# Shaping a nanobody against a TrpR-like protein

The surface this nanobody covers is a set of helices and loops, rich in lysines and dotted with aromatic side chains. It belongs to the TrpR-like protein YerC/YecD from the Microgenomates group.

Target sequence: MSENFPDTKDKQLIKALASLKTPAEVQAFLRDIFTISEIKEAANRFEMARLLWSTKKSYLEIAAATKASATTVTRVADWLFKKGGSGYQVALKRLFPSKKS

Starting nanobody: QVQLVETGGGLVQAGGSLRLSCATSGFTFNFIGDGWYRQAPGKERELVASILAKGIIIYADSVKGRFTISRDNAKNTISLEMNSLKPDDTAVYYCNIFEKENRGEDNWGQGTQVTVSS

Backbone model:
Amino acid sequence: MSENFPDTKDKQLIKALASLKTPAEVQAFLRDIFTISEIKEAANRFEMARLLWSTKKSYLEIAAATKASATTVTRVADWLFKKGGSGYQVALKRLFPSKKS
Amino acid sequence: QVQLVETGGGLVQAGGSLRLSCATSGFTFNFIGDGWYRQAPGKERELVASILAKGIIIYADSVKGRFTISRDNAKNTISLEMNSLKPDDTAVYYCNIFEKENRGEDNWGQGTQVTVSS
């Protein structure tokens, strides 16, 4: 397995994703390139990230809500807050900015 | 506790410029504000600009090319240079920091008012 990311094939995929303009186009592409199981796993990881972003729920509570292990939630949290999870933050800051209370 | 202080707002004519600044208190790490947000009357708060890990900088489409976010780690500040201001930029501007210790917090400060006339 190549450890170089992004390589040429990766860059072509990234360019294809960036060319999609509507939710319908994104849905069609996701359905073509991934299995349903892969889509659902990715959606579940994003839901974990959203709960981490938007609530004070414990990692155990989030694991229960997403039917995932606490280890998986911890890994999502590490990517979101510390390692290289800028992609989560881009999406979450655009879609779920905090409301003034 | 982390305190974020916004300064630099004011009244300015359309086409003018302002520089907002956000400073932290009580911290000496890379524990500083990571973005600027704004809220106009009757609207939801929206992201204006953010500095993310690995040098990724994001802007709202409405401010691209006019606003520049920057960070000064020596001074623990994040700044927003706002040029070519429009009446639609009128809002209260807030900085915020996001990390796991303040997840889900609605602990926004008072912000700094920017009013663009004419």

Numbering runs sequentially along each chain, without an antibody scheme. Every structure and binding outcome here is a computed prediction, not a measurement. Each mutant is compared with the parent, the best design so far. Mutations are always in the binder, whose binding loops are CDR1, CDR2 and CDR3.

## Ile56→Val/Phe98→Tyr/Arg103→Gly

Ile56 in CDR2 grazes target Ser86. In CDR3, Phe98 packs against target Trp53, Leu80 and Phe81, while Arg103 hydrogen-bonds to the target backbone at Leu52, Thr55 and Lys57. What follows when all three change?

A large predicted loss, with no reliable pose. Glycine cannot replace arginine's hydrogen bonds, a plausible cause, though the mutations are not separated.

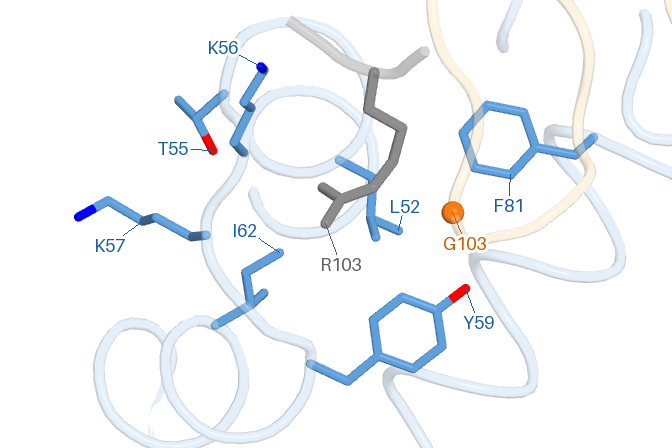
Arg103→Gly overlaid on the parent's pose near target Leu52, Thr55 and Lys57, with the old side chain gray, the new orange and the target blue. Each close-up shows one of several predicted models, with close polar atoms joined by dashes; the text counts only contacts that most of the models share.

## Lys100→Glu

Lys100 in CDR3 rests on target Phe81, close to target Lys82. Does reversing its charge matter?

The mutant is a better predicted binder and becomes the parent. Glu100 stays against Phe81 and hydrogen-bonds to target Tyr59, while binder Gly104 gains a backbone bond to target Trp53. Relief of the repulsion from Lys82 probably contributes.

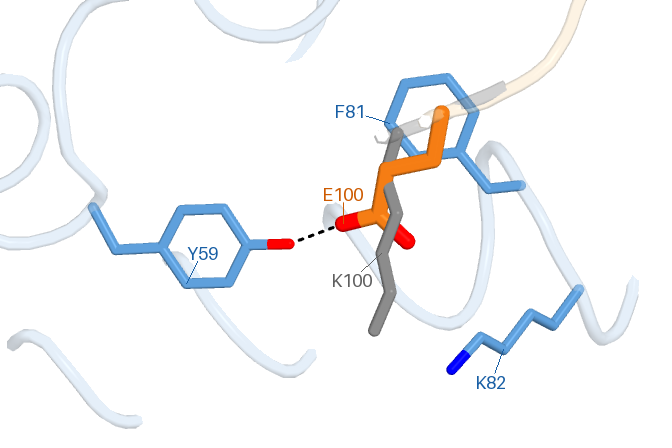
Lys100→Glu with target Tyr59, Phe81 and Lys82.

## Ile32→Arg/Ser50→Ala/Glu100→Ala

Ile32 in CDR1 touches target Phe81, Ser50 in CDR2 hydrogen-bonds to target Lys93, and Glu100 bonds to target Tyr59. How does this combination fare?

It is predicted to be damaging. Arg32 finds no steady partner, and the alanines keep their packing but lose the hydrogen bonds. Any of these could contribute.

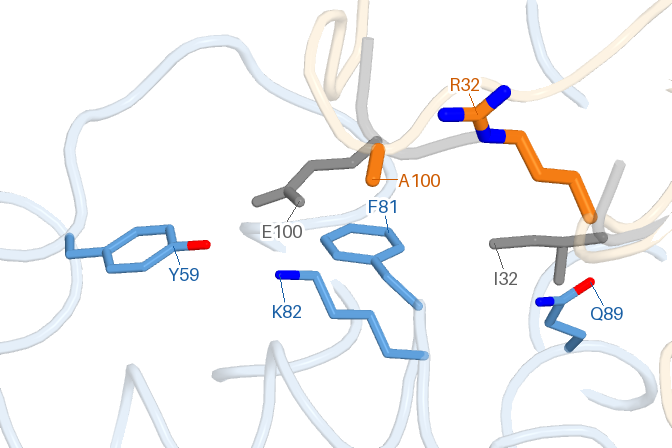
Ile32→Arg/Glu100→Ala with target Tyr59, Phe81 and Lys82.

## Ala53→Ser/Phe98→Arg

Ala53 in CDR2 has no steady contact in this parent, whereas Phe98 lies against target Trp53, Leu80, Phe81, Gln89 and Lys93. Do polar side chains suit these places?

This is a poorer predicted binder. Ser53 only brushes target Ser86, and Arg98 contacts just Trp53, packing against it and bonding to its backbone. The pose shifts and binder Glu100 loses its contacts, suggesting that the aromatic ring helps seat CDR3.

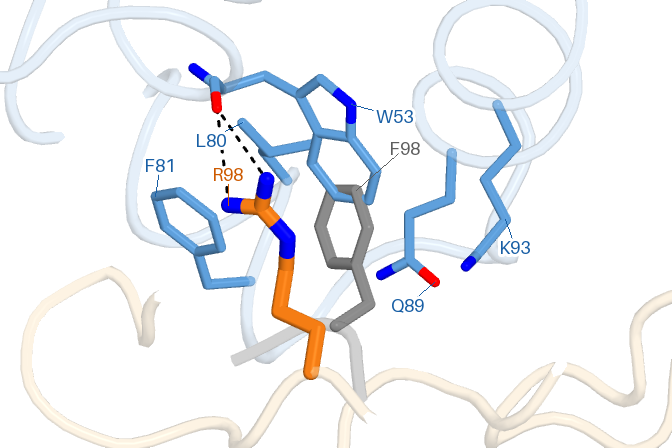
Phe98→Arg with target Trp53, Leu80 and Phe81.

## Lys54→Arg/Gly104→Gln

Lys54 in CDR2 skims target Lys83 and Gly84, and Gly104 in CDR3 pairs backbone to backbone with target Trp53. What do larger residues do here?

They bring a large predicted loss and no dependable pose. Glutamine may disturb the backbone pairing, but Arg54 could also be responsible.

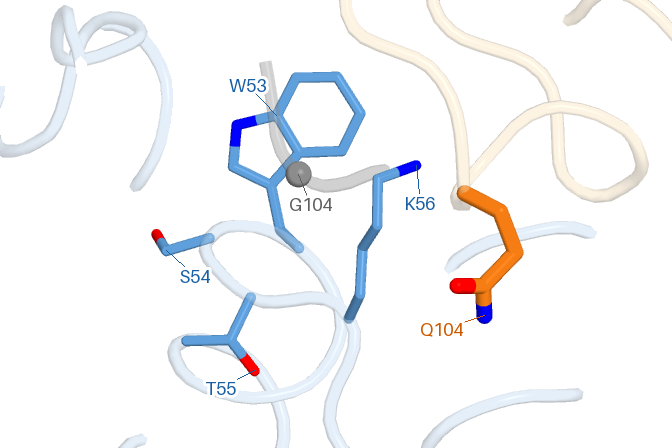
Gly104→Gln overlaid on the parent's pose near target Trp53 and Lys56.

## Ser50→Asn/Phe98→Leu

Ser50 hydrogen-bonds to target Lys93, and Phe98 packs across the patch around target Trp53. Can chemically related residues stand in?

The pair is predicted to be severely damaging, leaving no trustworthy pose. Asparagine may crowd Lys93, and leucine offers less surface than phenylalanine.

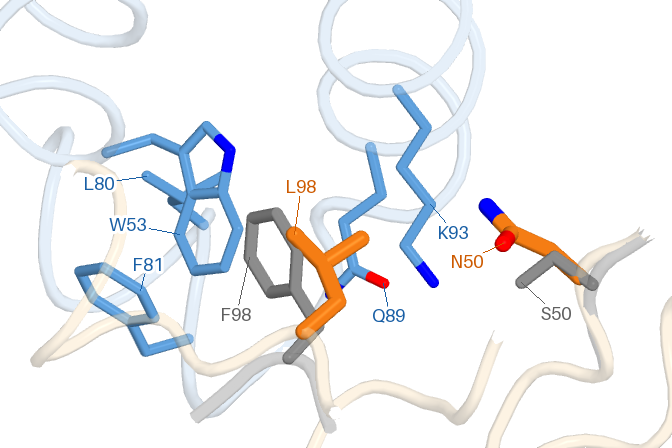
Ser50→Asn/Phe98→Leu overlaid on the parent's pose near target Trp53, Phe81 and Lys93.

## Lys54→Gly/Phe98→Leu/Asp106→Asn

Lys54 sits at the interface's edge, Phe98 covers the target's aromatic patch, and Asp106 in CDR3 forms a salt bridge with target Lys56. What is the effect of this set?

A predicted loss. Gly54 grazes target Ser86, and Leu98 keeps most of the packing, missing only target Lys93. Neutral Asn106 gives up the salt bridge, a possible cost on this basic surface.

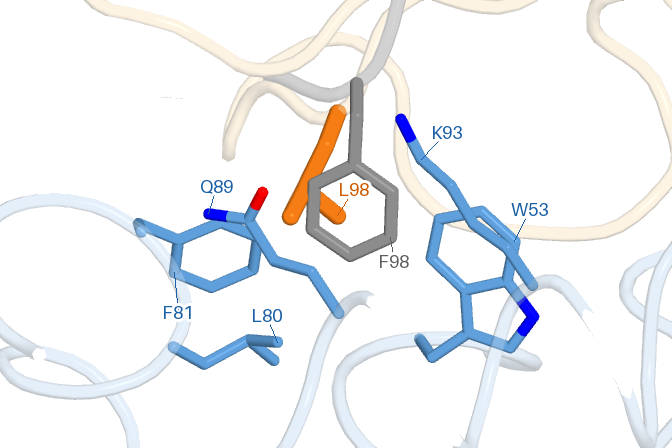
Phe98→Leu with target Trp53, Leu80, Phe81 and Lys93.

## Ile32→Asn/Tyr59→Phe/Gly104→Leu

Ile32 touches target Phe81, the binder's Tyr59 in CDR2 has no steady partner, and Gly104 bonds to target Trp53. How much does changing them matter?

The mutations are predicted to be tolerated, with about the same result, and the parent stays. Asn32 hydrogen-bonds to target Ser86, Phe59 remains free, and Leu104 packs against target Lys56. New framework bonds to target Pro97 and Lys99 may offset the lost contacts.

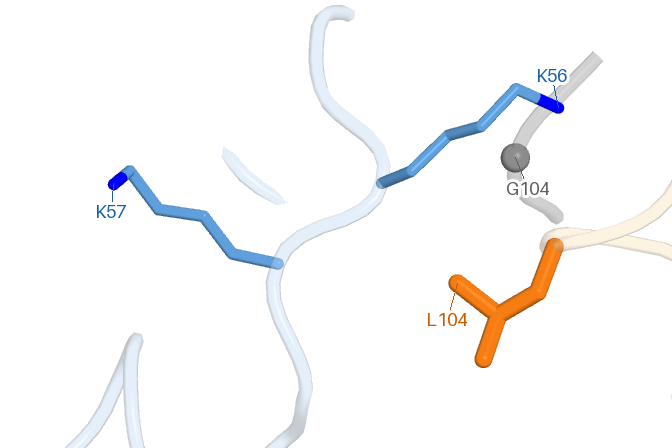
Gly104→Leu near target Lys56 and Lys57, with the parent overlaid on the mutant's pose.

## Phe98→Arg

Phe98 spans the target from Trp53 and Phe81 to Lys93. What does arginine do on its own?

It gives a poorer predicted binder. Arg98 again engages only Trp53, while binder Glu100 and Gly104 lose their hydrogen bonds. In this parent, the new backbone bond apparently cannot repay those losses and the reduced packing.

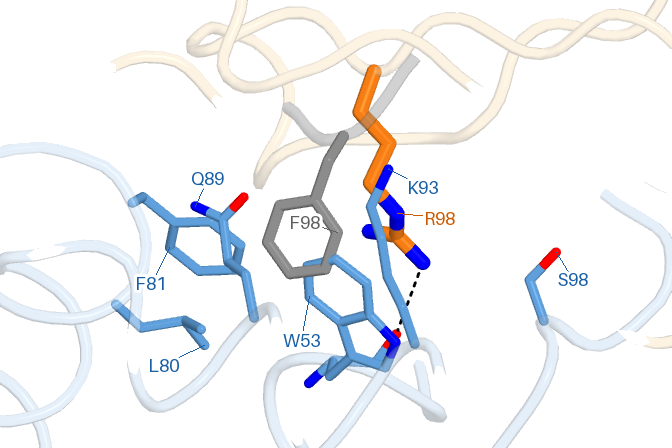
Phe98→Arg with target Trp53, Phe81, Gln89 and Lys93.

## Tyr59→Ile/Gly104→Asn/Asp106→Arg

Binder Tyr59 has no steady contact, Gly104 bonds to target Trp53, and Asp106 pairs with target Lys56. Where do these substitutions lead?

To a large predicted loss, without a reliable pose. Arg106 would put a positive charge beside Lys56, making repulsion one candidate explanation.

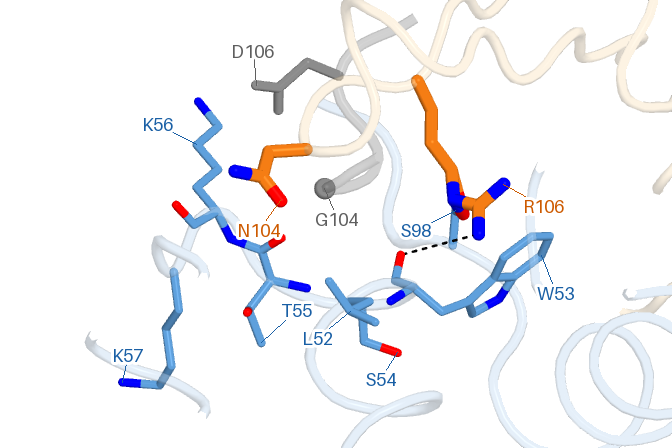
Gly104→Asn/Asp106→Arg with target Trp53, Lys56 and Ser98.

## Ser50→Gln

Ser50 hydrogen-bonds to target Lys93. Can a longer polar side chain do the same job?

This mutant is a far poorer predicted binder and finds no convincing pose. Together with the asparagine result, this suggests that position 50 has little room.

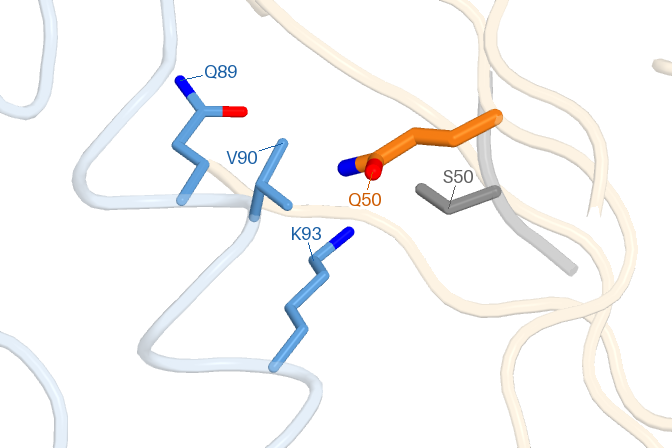
Ser50→Gln with target Gln89, Val90 and Lys93.

## Phe98→Leu/Gly104→Gln

Phe98 packs against target Trp53, and Gly104 bonds to that residue's backbone. What happens when both change?

The predicted loss is large, with no dependable pose. Leu98 has kept a pose in another combination, whereas both Gln104 mutants lack one. Suspicion falls on glutamine, though it is never tested alone.

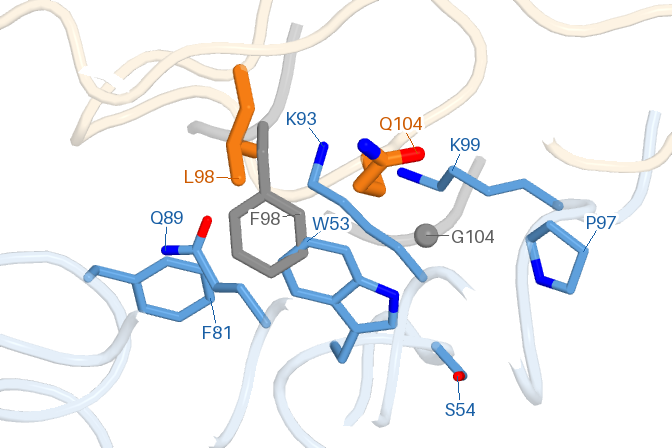
Phe98→Leu/Gly104→Gln with target Trp53, Phe81 and Lys93.

## Gly33→Thr/Phe98→Arg

Gly33 in CDR1 scarcely reaches target Lys93, which Phe98 touches along with the aromatic patch. How do these mutations behave together?

They yield a predicted gain, and both pass into the new parent. Thr33 packs against and hydrogen-bonds to Lys93, Arg98 holds target Trp53, and framework Tyr37 bonds to the Lys93 backbone. Binder Ser50 and Glu100 lose their hydrogen bonds. Since Arg98 alone is a predicted loss, Thr33 makes the difference, probably by taking over at Lys93.

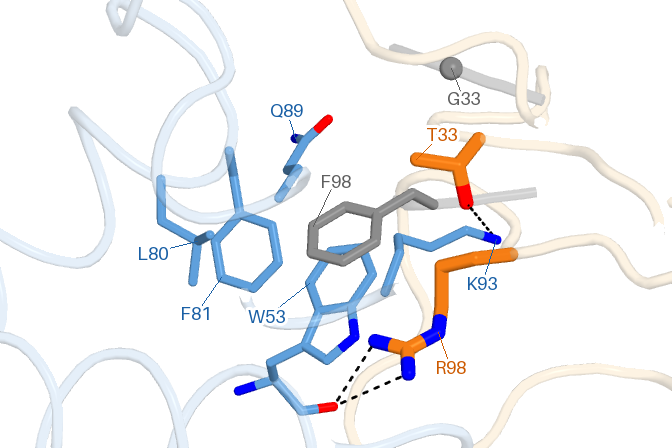
Gly33→Thr/Phe98→Arg with target Trp53, Phe81 and Lys93.

## Ile32→Met/Ala53→Ser

Ile32 touches target Phe81, and the backbone of Ala53 now bonds to target Ser86 and Gln89. What do a longer chain and a hydroxyl change?

The pair is predicted to be advantageous and is carried forward. Met32 reaches target Trp53 as well as Phe81, perhaps covering surface that Phe98 once did. Ser53 adds side-chain bonds to Ser86 and Gln89. Either mutation could account for the gain.

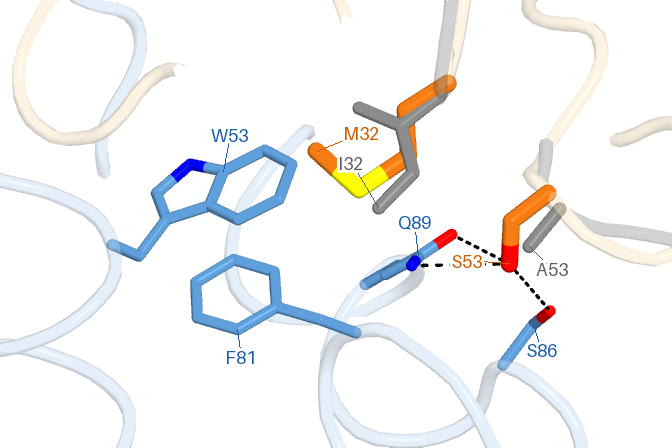
Ile32→Met/Ala53→Ser with target Trp53, Phe81, Ser86 and Gln89.

## Phe31→Ile/Met32→Val

Phe31 in CDR1 has no steady target contact, while Met32 bridges target Trp53 and Phe81. Do branched side chains serve here?

The result is a poorer predicted binder. Val32 touches only Phe81, suggesting that reach matters. Ile31 makes no contact but could alter the loop's shape.

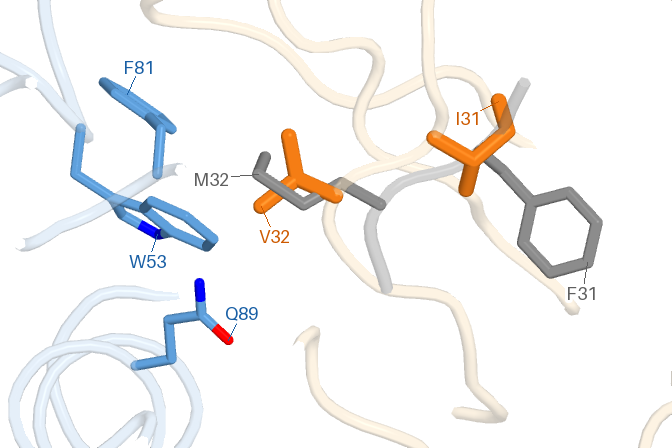
Phe31→Ile/Met32→Val with target Trp53 and Phe81.

## Thr28→Lys/Asn30→Gly/Ile56→Asn

Thr28 and Asn30 in CDR1 have no steady partners, and Ile56 brushes target Gly85 and Ser86. Can such peripheral positions matter?

The mutant is a better predicted binder and becomes the parent. Asn56 hydrogen-bonds to Ser86, plausibly suiting this polar loop better than isoleucine. Binder Thr33 and Ser50 gain contact with target Lys93. Lys28 and Gly30 stay clear of the target, but indirect effects remain possible.

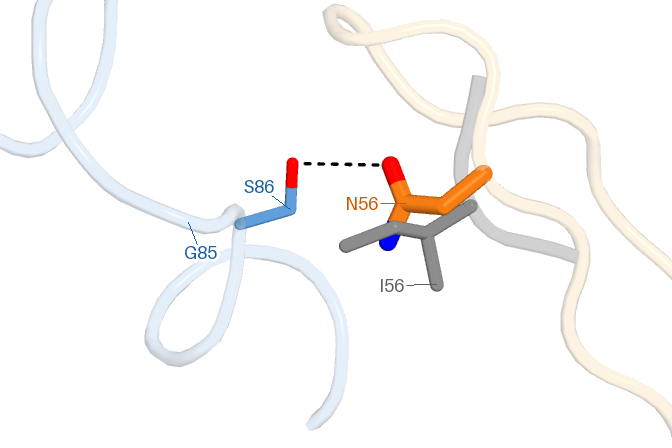
Ile56→Asn with target Gly85 and Ser86.

## Arg98→Phe

Arg98 packs against target Trp53 and bonds to its backbone. What does restoring phenylalanine do in this parent?

It causes a large predicted loss. Phe98 packs against Trp53 and Phe81, and binder Ser50 and Glu100 recover their hydrogen bonds. However, binder Met32 loses Trp53, and binder Asn96 loses its bond to target Lys93. The preferred residue seems to depend on its neighbors, with Met32 and the ring perhaps competing for space.

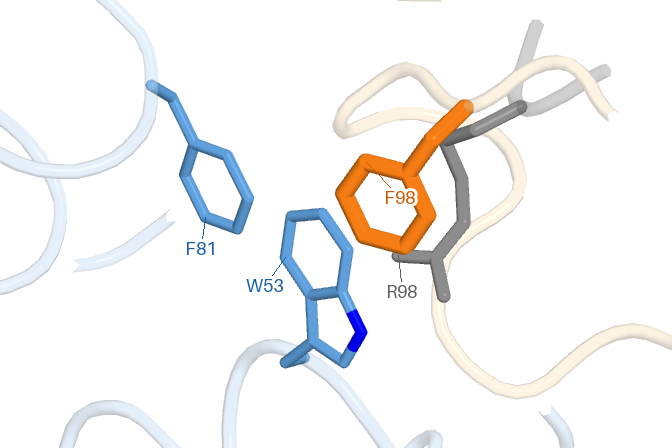
Arg98→Phe with target Trp53 and Phe81.

## Leu52→Ile/Gly104→Asp

The binder's Leu52 in CDR2 lies across target Ser86, Gln89, Val90 and Lys93, and Gly104 bonds to target Trp53. How do an isomer and an acid compare?

They are predicted to be damaging. Ile52 loses Gln89 and Val90, and Asp104 trades the backbone bond for a salt bridge with target Lys56. The charge pair apparently cannot compensate for the lost fit.

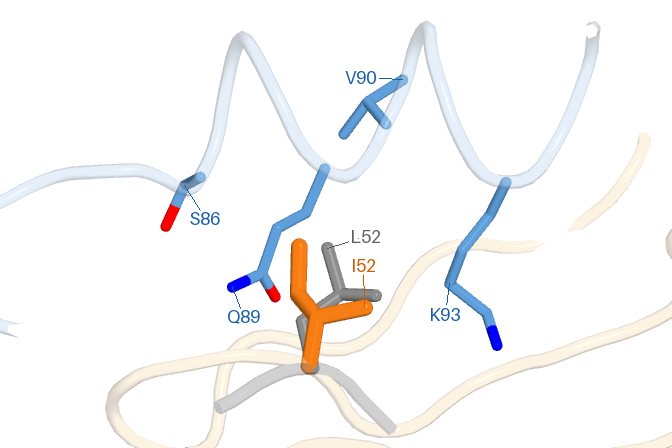
Leu52→Ile with target Ser86, Gln89, Val90 and Lys93.

## Ile58→Tyr/Arg103→Thr

Ile58 in CDR2 packs against target Val90, and Arg103 bonds to the target backbone at Leu52, Thr55 and Lys57. What comes of enlarging one and shortening the other?

A large predicted loss, with no reliable pose. Threonine is probably too short to make those bonds, though Tyr58 may also crowd Val90.

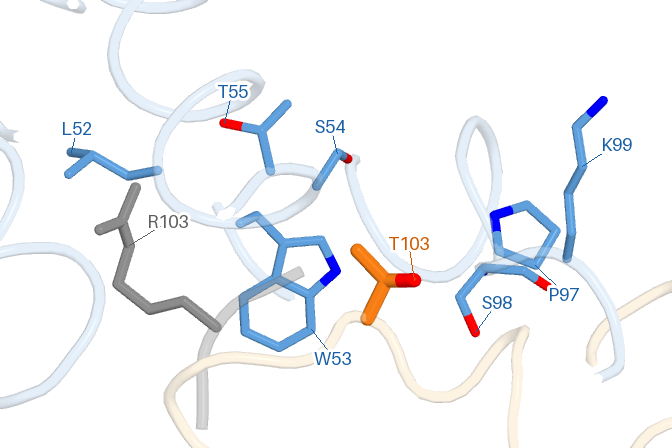
Arg103→Thr overlaid on the parent's pose near target Leu52 and Thr55.

## What this target wants

The best design is the Thr28→Lys/Asn30→Gly/Ile56→Asn mutant, which inherits Met32, Thr33, Ser53, Arg98 and Glu100. It is a far better predicted binder than the start, with a confidently modelled interface.

Final nanobody: QVQLVETGGGLVQAGGSLRLSCATSGFKFGFMTDGWYRQAPGKERELVASILSKGNIIYADSVKGRFTISRDNAKNTISLEMNSLKPDDTAVYYCNIREEENRGEDNWGQGTQVTVSS

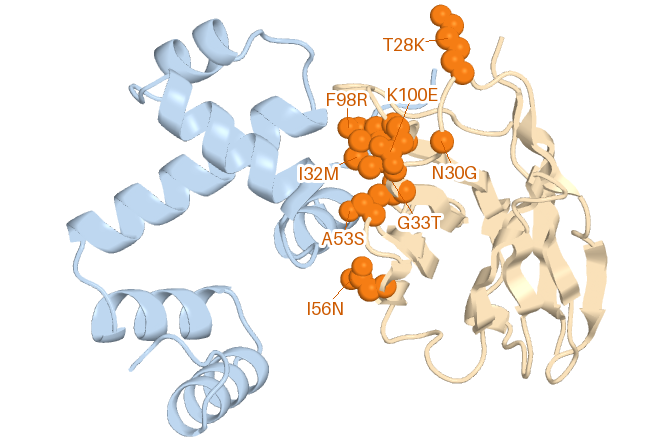
The final complex, with the target pale blue, the binder pale orange and side chains that differ from the start as orange spheres.

Around target Trp53 and Phe81, the predictions favor a long nonpolar side chain at binder position 32, with Arg98 reaching the Trp53 backbone. That arginine is favored only in designs that also carry Thr33.

At target Lys93, they favor compact polar residues, namely binder Thr33 and Ser50. Binder Leu52 and Ile58 supply nonpolar packing against target Val90, while Ser53 and Asn56 offer hydrogen bonds to target Gln89 and Ser86.

Along the target's Leu52 to Lys57 stretch, the favored designs keep binder Arg103 for its backbone bonds, Gly104 against Trp53 and Glu105 paired with Lys56. Both mutants lacking Arg103 lose their pose, though each carries other mutations.

The predictions argue against lysine at binder position 100, larger amides at 50 and phenylalanine at 98 once its neighbors have changed. Less certainly, they disfavor amides at 104, a positive charge at 106 and shortening Met32.